Q: What are the sequences?

A: The target is a phosphopantetheine-binding protein from Hyphomicrobium: MASTFETVAGIISSASDIPLERITPDSHVMKDLEVDSLSFLDITFEIDQKFGIQLPVEEWLAAVNEGKANGADYFVLRNLCTQIDGLRAPATV

The starting antibody Fv, numbered sequentially along each chain: VH: QVQLQQSGAELSKPGASVKMSCKASGYTLFTIVIHWIKQRPGQGLEWIGYIKISKGKTEYNQNFKDKATLTADKSSSTAYMELSSLTSEDSAVYYCARESITGLYWGQGTTLTVSS VL: DIQLTQSPSSLAVSAGDNVTMSCKSSQSVFRSKSGRNYLAWYQQKPGQSPKLLIYWATRRHSGVPDRFTGSGSGTDFTLTISRVQVEDLAIYYCHQFVSGTTFGGGTKLEIK

Backbone model:
Amino acid sequence: MASTFETVAGIISSASDIPLERITPDSHVMKDLEVDSLSFLDITFEIDQKFGIQLPVEEWLAAVNEGKANGADYFVLRNLCTQIDGLRAPATV
Amino acid sequence: QVQLQQSGAELSKPGASVKMSCKASGYTLFTIVIHWIKQRPGQGLEWIGYIKISKGKTEYNQNFKDKATLTADKSSSTAYMELSSLTSEDSAVYYCARESITGLYWGQGTTLTVSS
Amino acid sequence: DIQLTQSPSSLAVSAGDNVTMSCKSSQSVFRSKSGRNYLAWYQQKPGQSPKLLIYWATRRHSGVPDRFTGSGSGTDFTLTISRVQVEDLAIYYCHQFVSGTTFGGGTKLEIK
Repeated sequence: MASTFETVAGIISSASDIPLERITPDSHVMKDLEVDSLSFLDITFEIDQKFGIQLPVEEWLAAVNEGKANGADYFVLRNLCTQIDGLRAPATV
Repeated sequence: QVQLQQSGAELSKPGASVKMSCKASGYTLFTIVIHWIKQRPGQGLEWIGYIKISKGKTEYNQNFKDKATLTADKSSSTAYMELSSLTSEDSAVYYCARESITGLYWGQGTTLTVSS
Repeated sequence: DIQLTQSPSSLAVSAGDNVTMSCKSSQSVFRSKSGRNYLAWYQQKPGQSPKLLIYWATRRHSGVPDRFTGSGSGTDFTLTISRVQVEDLAIYYCHQFVSGTTFGGGTKLEIK
């Protein structure tokens, strides 16, 4: 069974022609892997489908652009995987 | 939060060249892609091309391939457009616009007037 | 190339009216790999640069009043302005970015 990271790394590698060995838990999707805006939309959509979630990417981008959040908290892969895992959790009480 | 500041109005003579600028400032996660768009008085929007500032990669509308040259200075986050062999048909407002996942965010425009 | 045809080319209405304008593309602007229509609407007021109103066909940009509504998918798109106000006097452009960059010819809105 693939981990969340292994699944996400596979999606990025497939969508962006980035070799899997370049992708680590410390990789930043935009800064380190240089994923462009169209590929970013493709990648996040495939993540949503694979995990049955909806990543709030517009909220994340807005928060970062407004200086309310650090982009690494969303777009470094270990942190992205934590966000994904949190969204897969059973409905909150 | 990326803001675009375009260079000031230009008055030029037929046959000359002009170079105008578009400076991007502010924070962005994505590589900056600058589009250039022409609008003649009372007319619609005409796409000229784009440039990716980081590597200088360009794409041109075929109609502008012999008219416009797009360059960039990565260190200052500034895109440039040079228009050559000016005629009265080149008199227009020229916009630069930043590409995003939602569409384009426009600068204020640079007015070029070409007159004898 | 994807052609965008806007209609009508112009219209004049009274303040308080509802208006609808159309943007039709020669090919689908839907990208299956991202699940989105890559179509945007811009407002250009006299003497100003275009400003983003609607993205992904139906989403309002931050700060855009809810009287502006984008609808449609694939090839047929509509911008609706309810309870038109005097400050809505502008030219409205649609824009596709699924394949290159193409603008519609614009719809000019005048207030009687």

Q: Where do they meet?

A: The target presents a helical stretch with hydrophobic L38, F40 and L41, with M30, L61 and V64 nearby, and acidic residues including E34, D36, D42 and E58. All structures and binding effects here are computational predictions, not experimental measurements.

Q: The first trial is VH L29P with VL K33W. What happens?

A: VH L29, in CDR-H1, rests against target M30, V64 and F75, while VL K33 grazes D42 and F45. The variant ranks lower than the start. The tryptophan reaches L41 and F45, but proline keeps only M30, the pose shifts, and VL S34 and R36 leave L41. Proline's constrained backbone or tryptophan's bulk could be responsible.

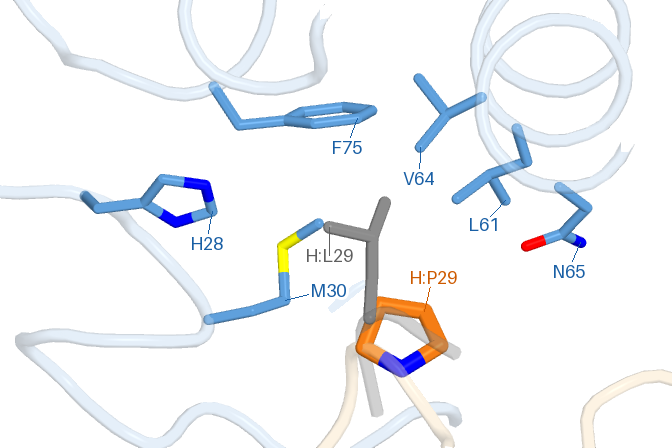
VH L29P near target M30, V64 and F75, with the old side chain gray, the new one orange and target residues blue. The close-ups each come from a single predicted structure, whose polar contacts are dashed; the text follows the consensus of the predictions, so the two can differ.

Q: What about VL S34A/G35R, in CDR-L1?

A: S34 touches target L41, and G35 brushes F45. This pair is inferior by the score. Alanine retains L41 and arginine only skims Q49, while VL Y55, W56 and R59 all lose target E58. Replacing a flexible glycine may disturb how VL sits.

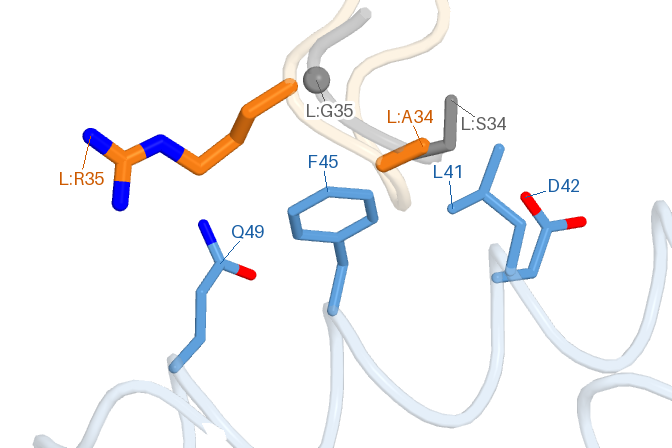
VL S34A/G35R beside target L41, D42, F45 and Q49.

Q: And VH K55T with VL Y55G?

A: VH K55 has marginal contact with target E34; VL Y55, a framework residue, lies against E58 and hydrogen-bonds to it. The design ranks lower. Threonine stays marginal, glycine makes no lasting contact, and VL R36 loses L41. Removing the tyrosine's ring and hydroxyl is the likelier cost.

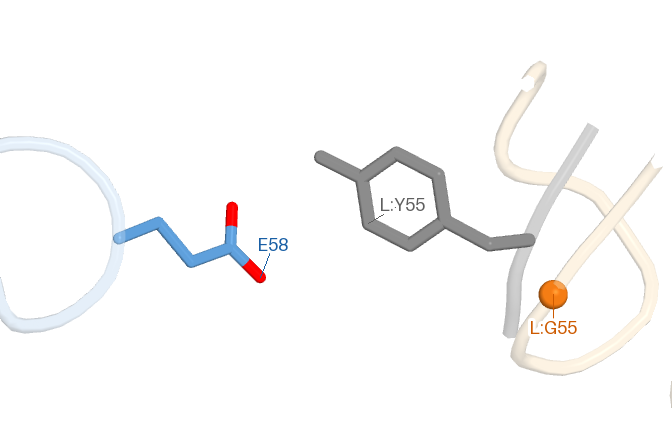
VL Y55G and target E58.

Q: How does VH E99Q/S100D, in CDR-H3, fare?

A: E99 only grazes target S37, and S100 has no consistent contact. The pair ranks higher and becomes the incumbent. Both new residues lightly touch S37 and L38, and VL F97 now meets L38. Moving the negative charge one position along may suit a loop close to target D36, though neither edit is tested alone.

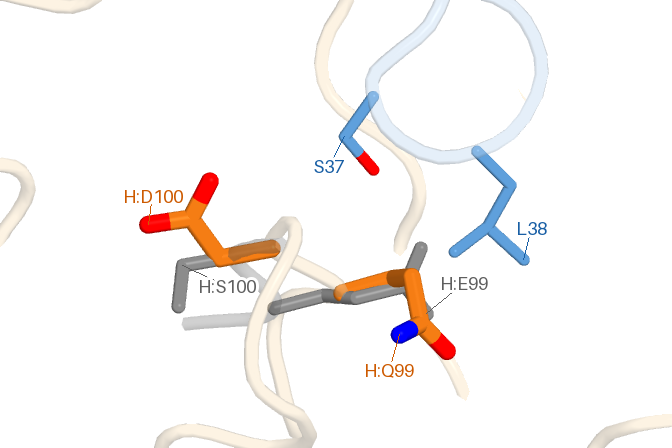
VH E99Q/S100D beside target S37 and L38.

Q: What does VL R31Y/R36I do?

A: In CDR-L1, R31 forms a salt bridge with target D42, and R36 leans on L41. The result ranks far below the incumbent. Tyrosine still touches D42 and isoleucine L41, but the salt bridge is gone. Removing two positive charges beside an acidic surface probably costs more than these contacts repay.

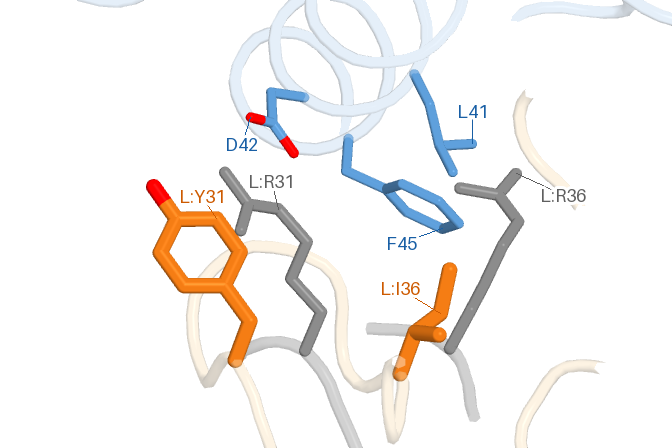
VL R31Y/R36I near target L41, D42 and F45.

Q: And VH I101L with VL S34V?

A: VH I101 sits against target S37 and L41, and VL S34 also touches L41. By the score, this is far inferior. Both replacements keep those partners, valine adds D42, and VH S54 hydrogen-bonds to E34. However, VH Y27 loses V64, VL R36 loses L41, and VL Y55 loses its bond to E58. Altered shapes around L41 may unsettle the wider fit.

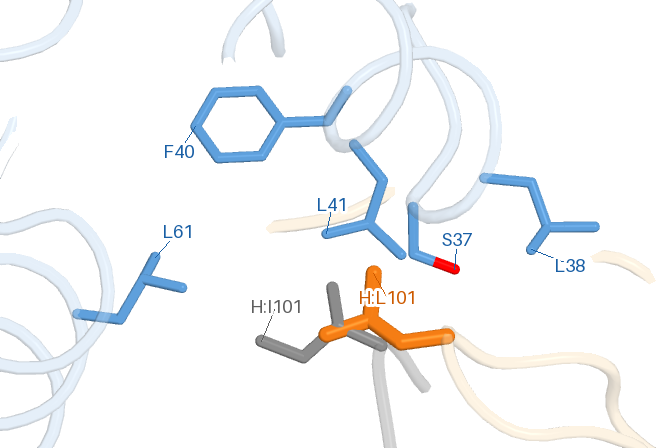
VH I101L among target S37, L38, F40, L41 and L61.

Q: What comes of VH Y27W/D100L?

A: Y27 contacts target V64, while D100 skims S37 and L38. The variant ranks much lower. The new residues have the same partners, so contacts do not explain the drop. Aspartate may help shape CDR-H3, or tryptophan may fit poorly.

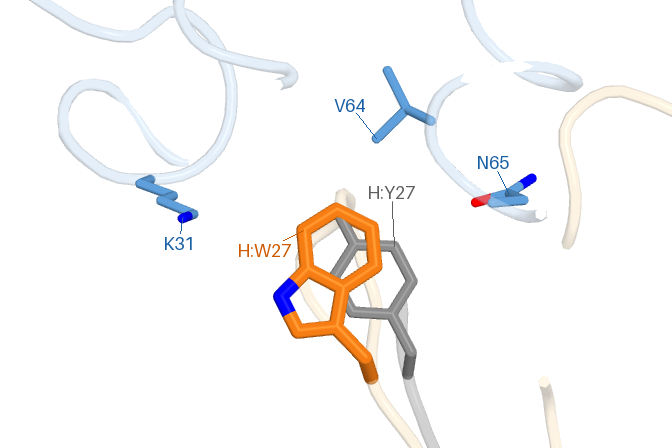
VH Y27W near target K31, V64 and N65.

Q: How about VH F30L with VL Y38F?

A: VH F30 nestles among target M30, D36, S37, F40 and L61; VL Y38 lies against L41. This combination is much inferior by the score. Leucine loses D36 and L61. VL F38 touches both L38 and L41, but VL R36 leaves L41 and VL F97 leaves L38. Leucine probably underfills the space the ring occupied, though the missing tyrosine hydroxyl could also matter.

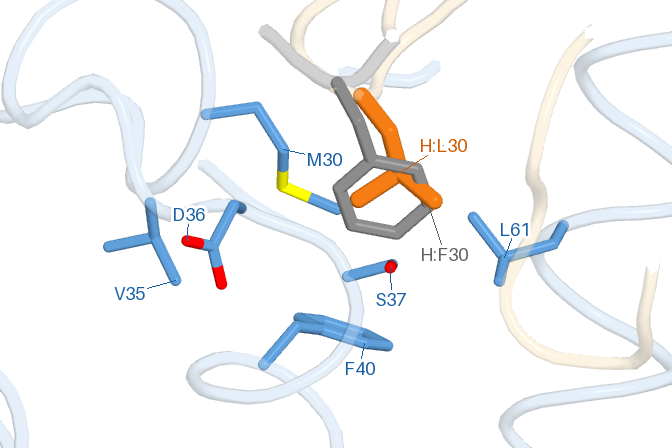
VH F30L among target M30, D36, S37, F40 and L61.

Q: What happens with VH K52Y/I101M?

A: K52, in CDR-H2, makes a salt bridge with target D36, and I101 touches S37 and L41. The design ranks about level with the incumbent, which stays. Tyrosine hydrogen-bonds to D36; methionine keeps its predecessor's partners, reaches L61 and adds a backbone hydrogen bond to S37. Meanwhile VH K55 loses a salt bridge to E34, and VL's hold on E58 loosens. Gains and losses plausibly cancel.

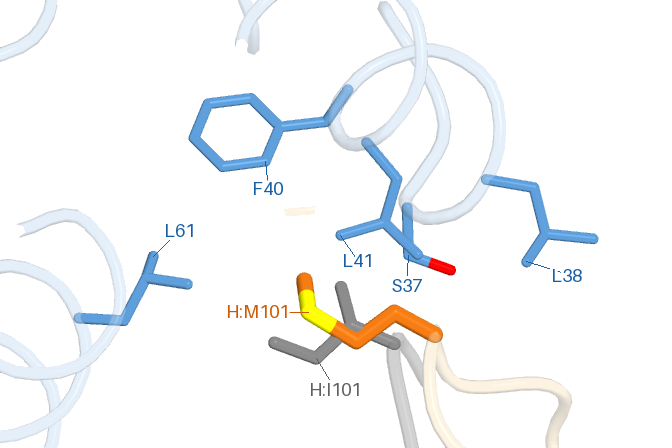
VH I101M among target S37, L38, F40, L41 and L61.

Q: And VH T31E/I101L?

A: T31 brushes target E34 and V35, with I101 again against S37 and L41. This one ranks lower. Leucine adds F40 and a backbone hydrogen bond to S37, but glutamate lands near E34 and against D36, where repulsion is likely. VL Y55 also loses its E58 bond, as in the other trials editing VH I101, so blame may be shared.

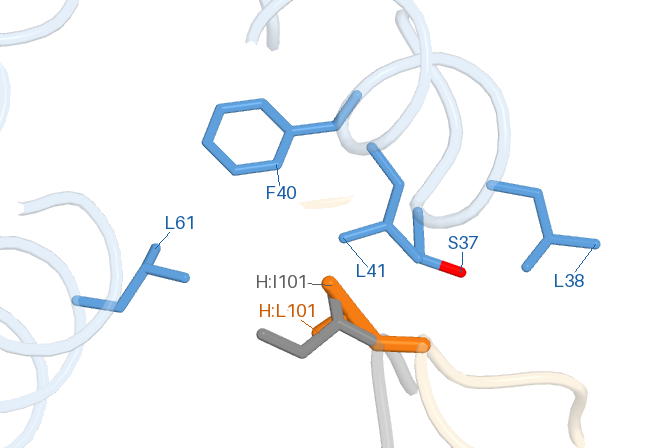
VH I101L beside target S37, F40 and L41.

Q: What is the effect of VH F30S/D100T?

A: F30 fills the space by target M30, F40 and L61, and D100 grazes S37 and L38. The pair ranks far lower. Serine keeps M30, D36 and S37 but loses F40 and L61, and VH L29 slips off M30. Threonine's contacts stay faint. A small polar residue seems a poor substitute for the ring, although losing the aspartate may contribute.

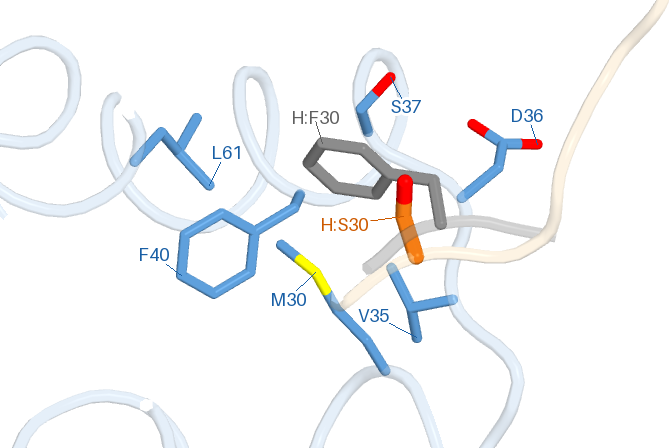
VH F30S near target M30, D36, S37, F40 and L61.

Q: How does VL Y38S/R59F turn out?

A: Y38 rests on target L41, and R59, in CDR-L2, forms a salt bridge with E58. The variant is far inferior by the score. Neither replacement holds a contact, VL R36 leaves L41, and VL Y55 loses its bond to E58. A new hydrogen bond from VH Q99 to S37 apparently cannot offset losing both hydrophobic cover and a charge pair.

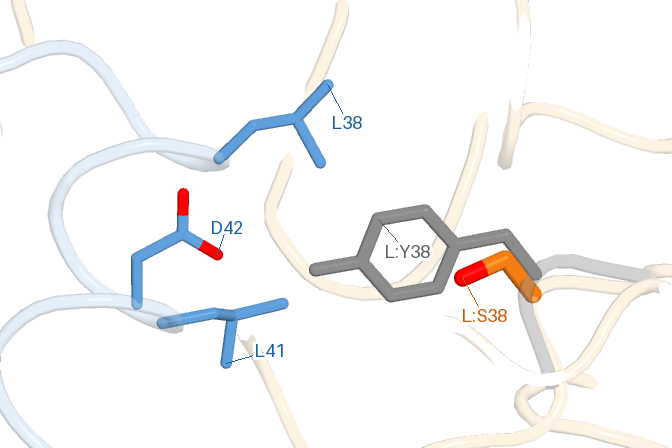
VL Y38S near target L38, L41 and D42.

Q: What about VH T31A/I32L?

A: T31 lightly touches target E34 and V35; I32 has no stable target contact. By the score the pair is superior, and it is carried forward alongside VH E99Q/S100D. Alanine settles against E34 and D36, and its backbone hydrogen-bonds to that of V35. VH V33 gains D36, and VH Q99 and D100 make backbone hydrogen bonds to S37. In exchange, VH L29 gives up V64 and F75, and VH K55 its bridge to E34. The smaller side chain may let the loop approach more closely; L32 makes no contact but could help indirectly.

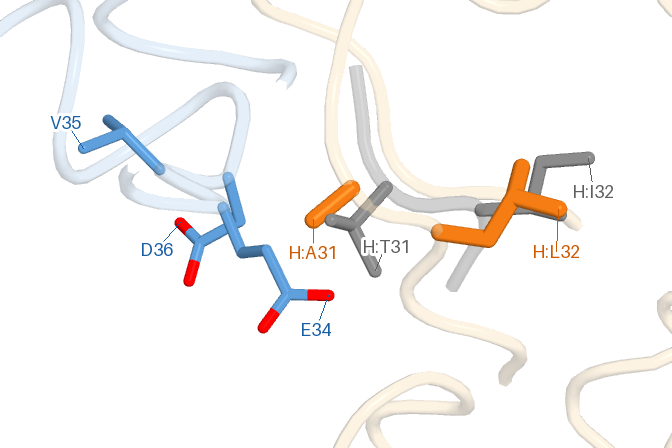
VH T31A/I32L beside target E34, V35 and D36.

Q: And VL N37E/S99K?

A: Neither N37, in CDR-L1, nor S99, in CDR-L3, regularly touches the target. The ranking is essentially unchanged, so the incumbent remains. The new side chains also make no steady contact, which probably explains why the added charges matter little.

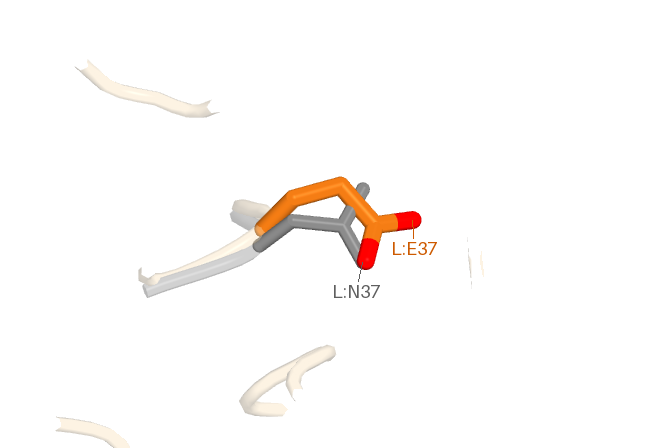
VL N37E, with no target residue close enough to draw.

Q: What does VH F30L with VL Y38V give?

A: VH F30 contacts target M30, D36, S37, F40 and L61, and VL Y38 now covers both L38 and L41. The design ranks much lower. Leucine again misses D36 and L61, valine makes no lasting contact, VH V33 leaves D36, and VH Q99 leaves L38. Both shorter side chains probably leave gaps against hydrophobic surface.

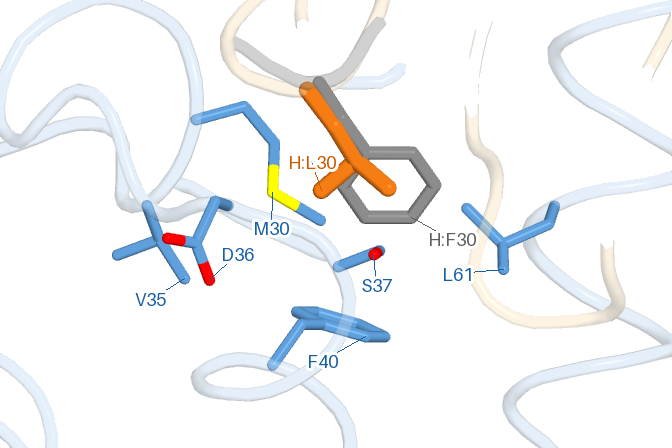
VH F30L near target M30, D36, S37, F40 and L61.

Q: Which design is best overall?

A: The one carrying VH T31A/I32L/E99Q/S100D, with VL unchanged. It ranks higher than the start, and its interface is predicted with confidence: VH: QVQLQQSGAELSKPGASVKMSCKASGYTLFALVIHWIKQRPGQGLEWIGYIKISKGKTEYNQNFKDKATLTADKSSSTAYMELSSLTSEDSAVYYCARQDITGLYWGQGTTLTVSS VL: DIQLTQSPSSLAVSAGDNVTMSCKSSQSVFRSKSGRNYLAWYQQKPGQSPKLLIYWATRRHSGVPDRFTGSGSGTDFTLTISRVQVEDLAIYYCHQFVSGTTFGGGTKLEIK

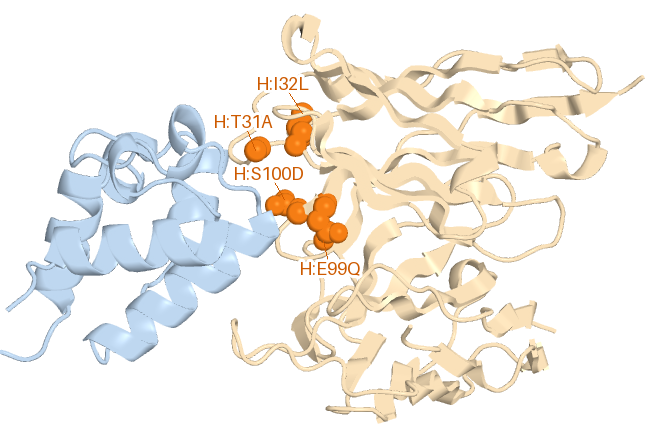
The final complex, target pale blue and binder pale orange, with side chains that differ from the start as orange spheres.

Q: What does this target want from a binder?

A: Since every trial pairs edits, lessons about single positions are inferences. The predictions favor an aromatic ring at VH 30, against target M30, F40 and L61, and tyrosine at VL 38, over L38 and L41. VH 101 suits a hydrophobic residue beside L41: isoleucine is retained and methionine appears tolerable, whereas both leucine variants rank lower.

They also favor a small residue at VH 31, accompanied by VH L32, with its backbone meeting target V35, and VH Q99 and D100 beside S37. The target's acids are best met by positive or hydrogen-bonding partners: VL R31 for D42, VL Y55 and R59 for E58, VH K52 for D36, and framework VH K74 for E34.

The changes to avoid, by these predictions, are shrinking the central aromatics, removing the VL arginines that face acids, replacing VH D100 with leucine or threonine, and placing a negative charge at VH 31, next to target E34 and D36.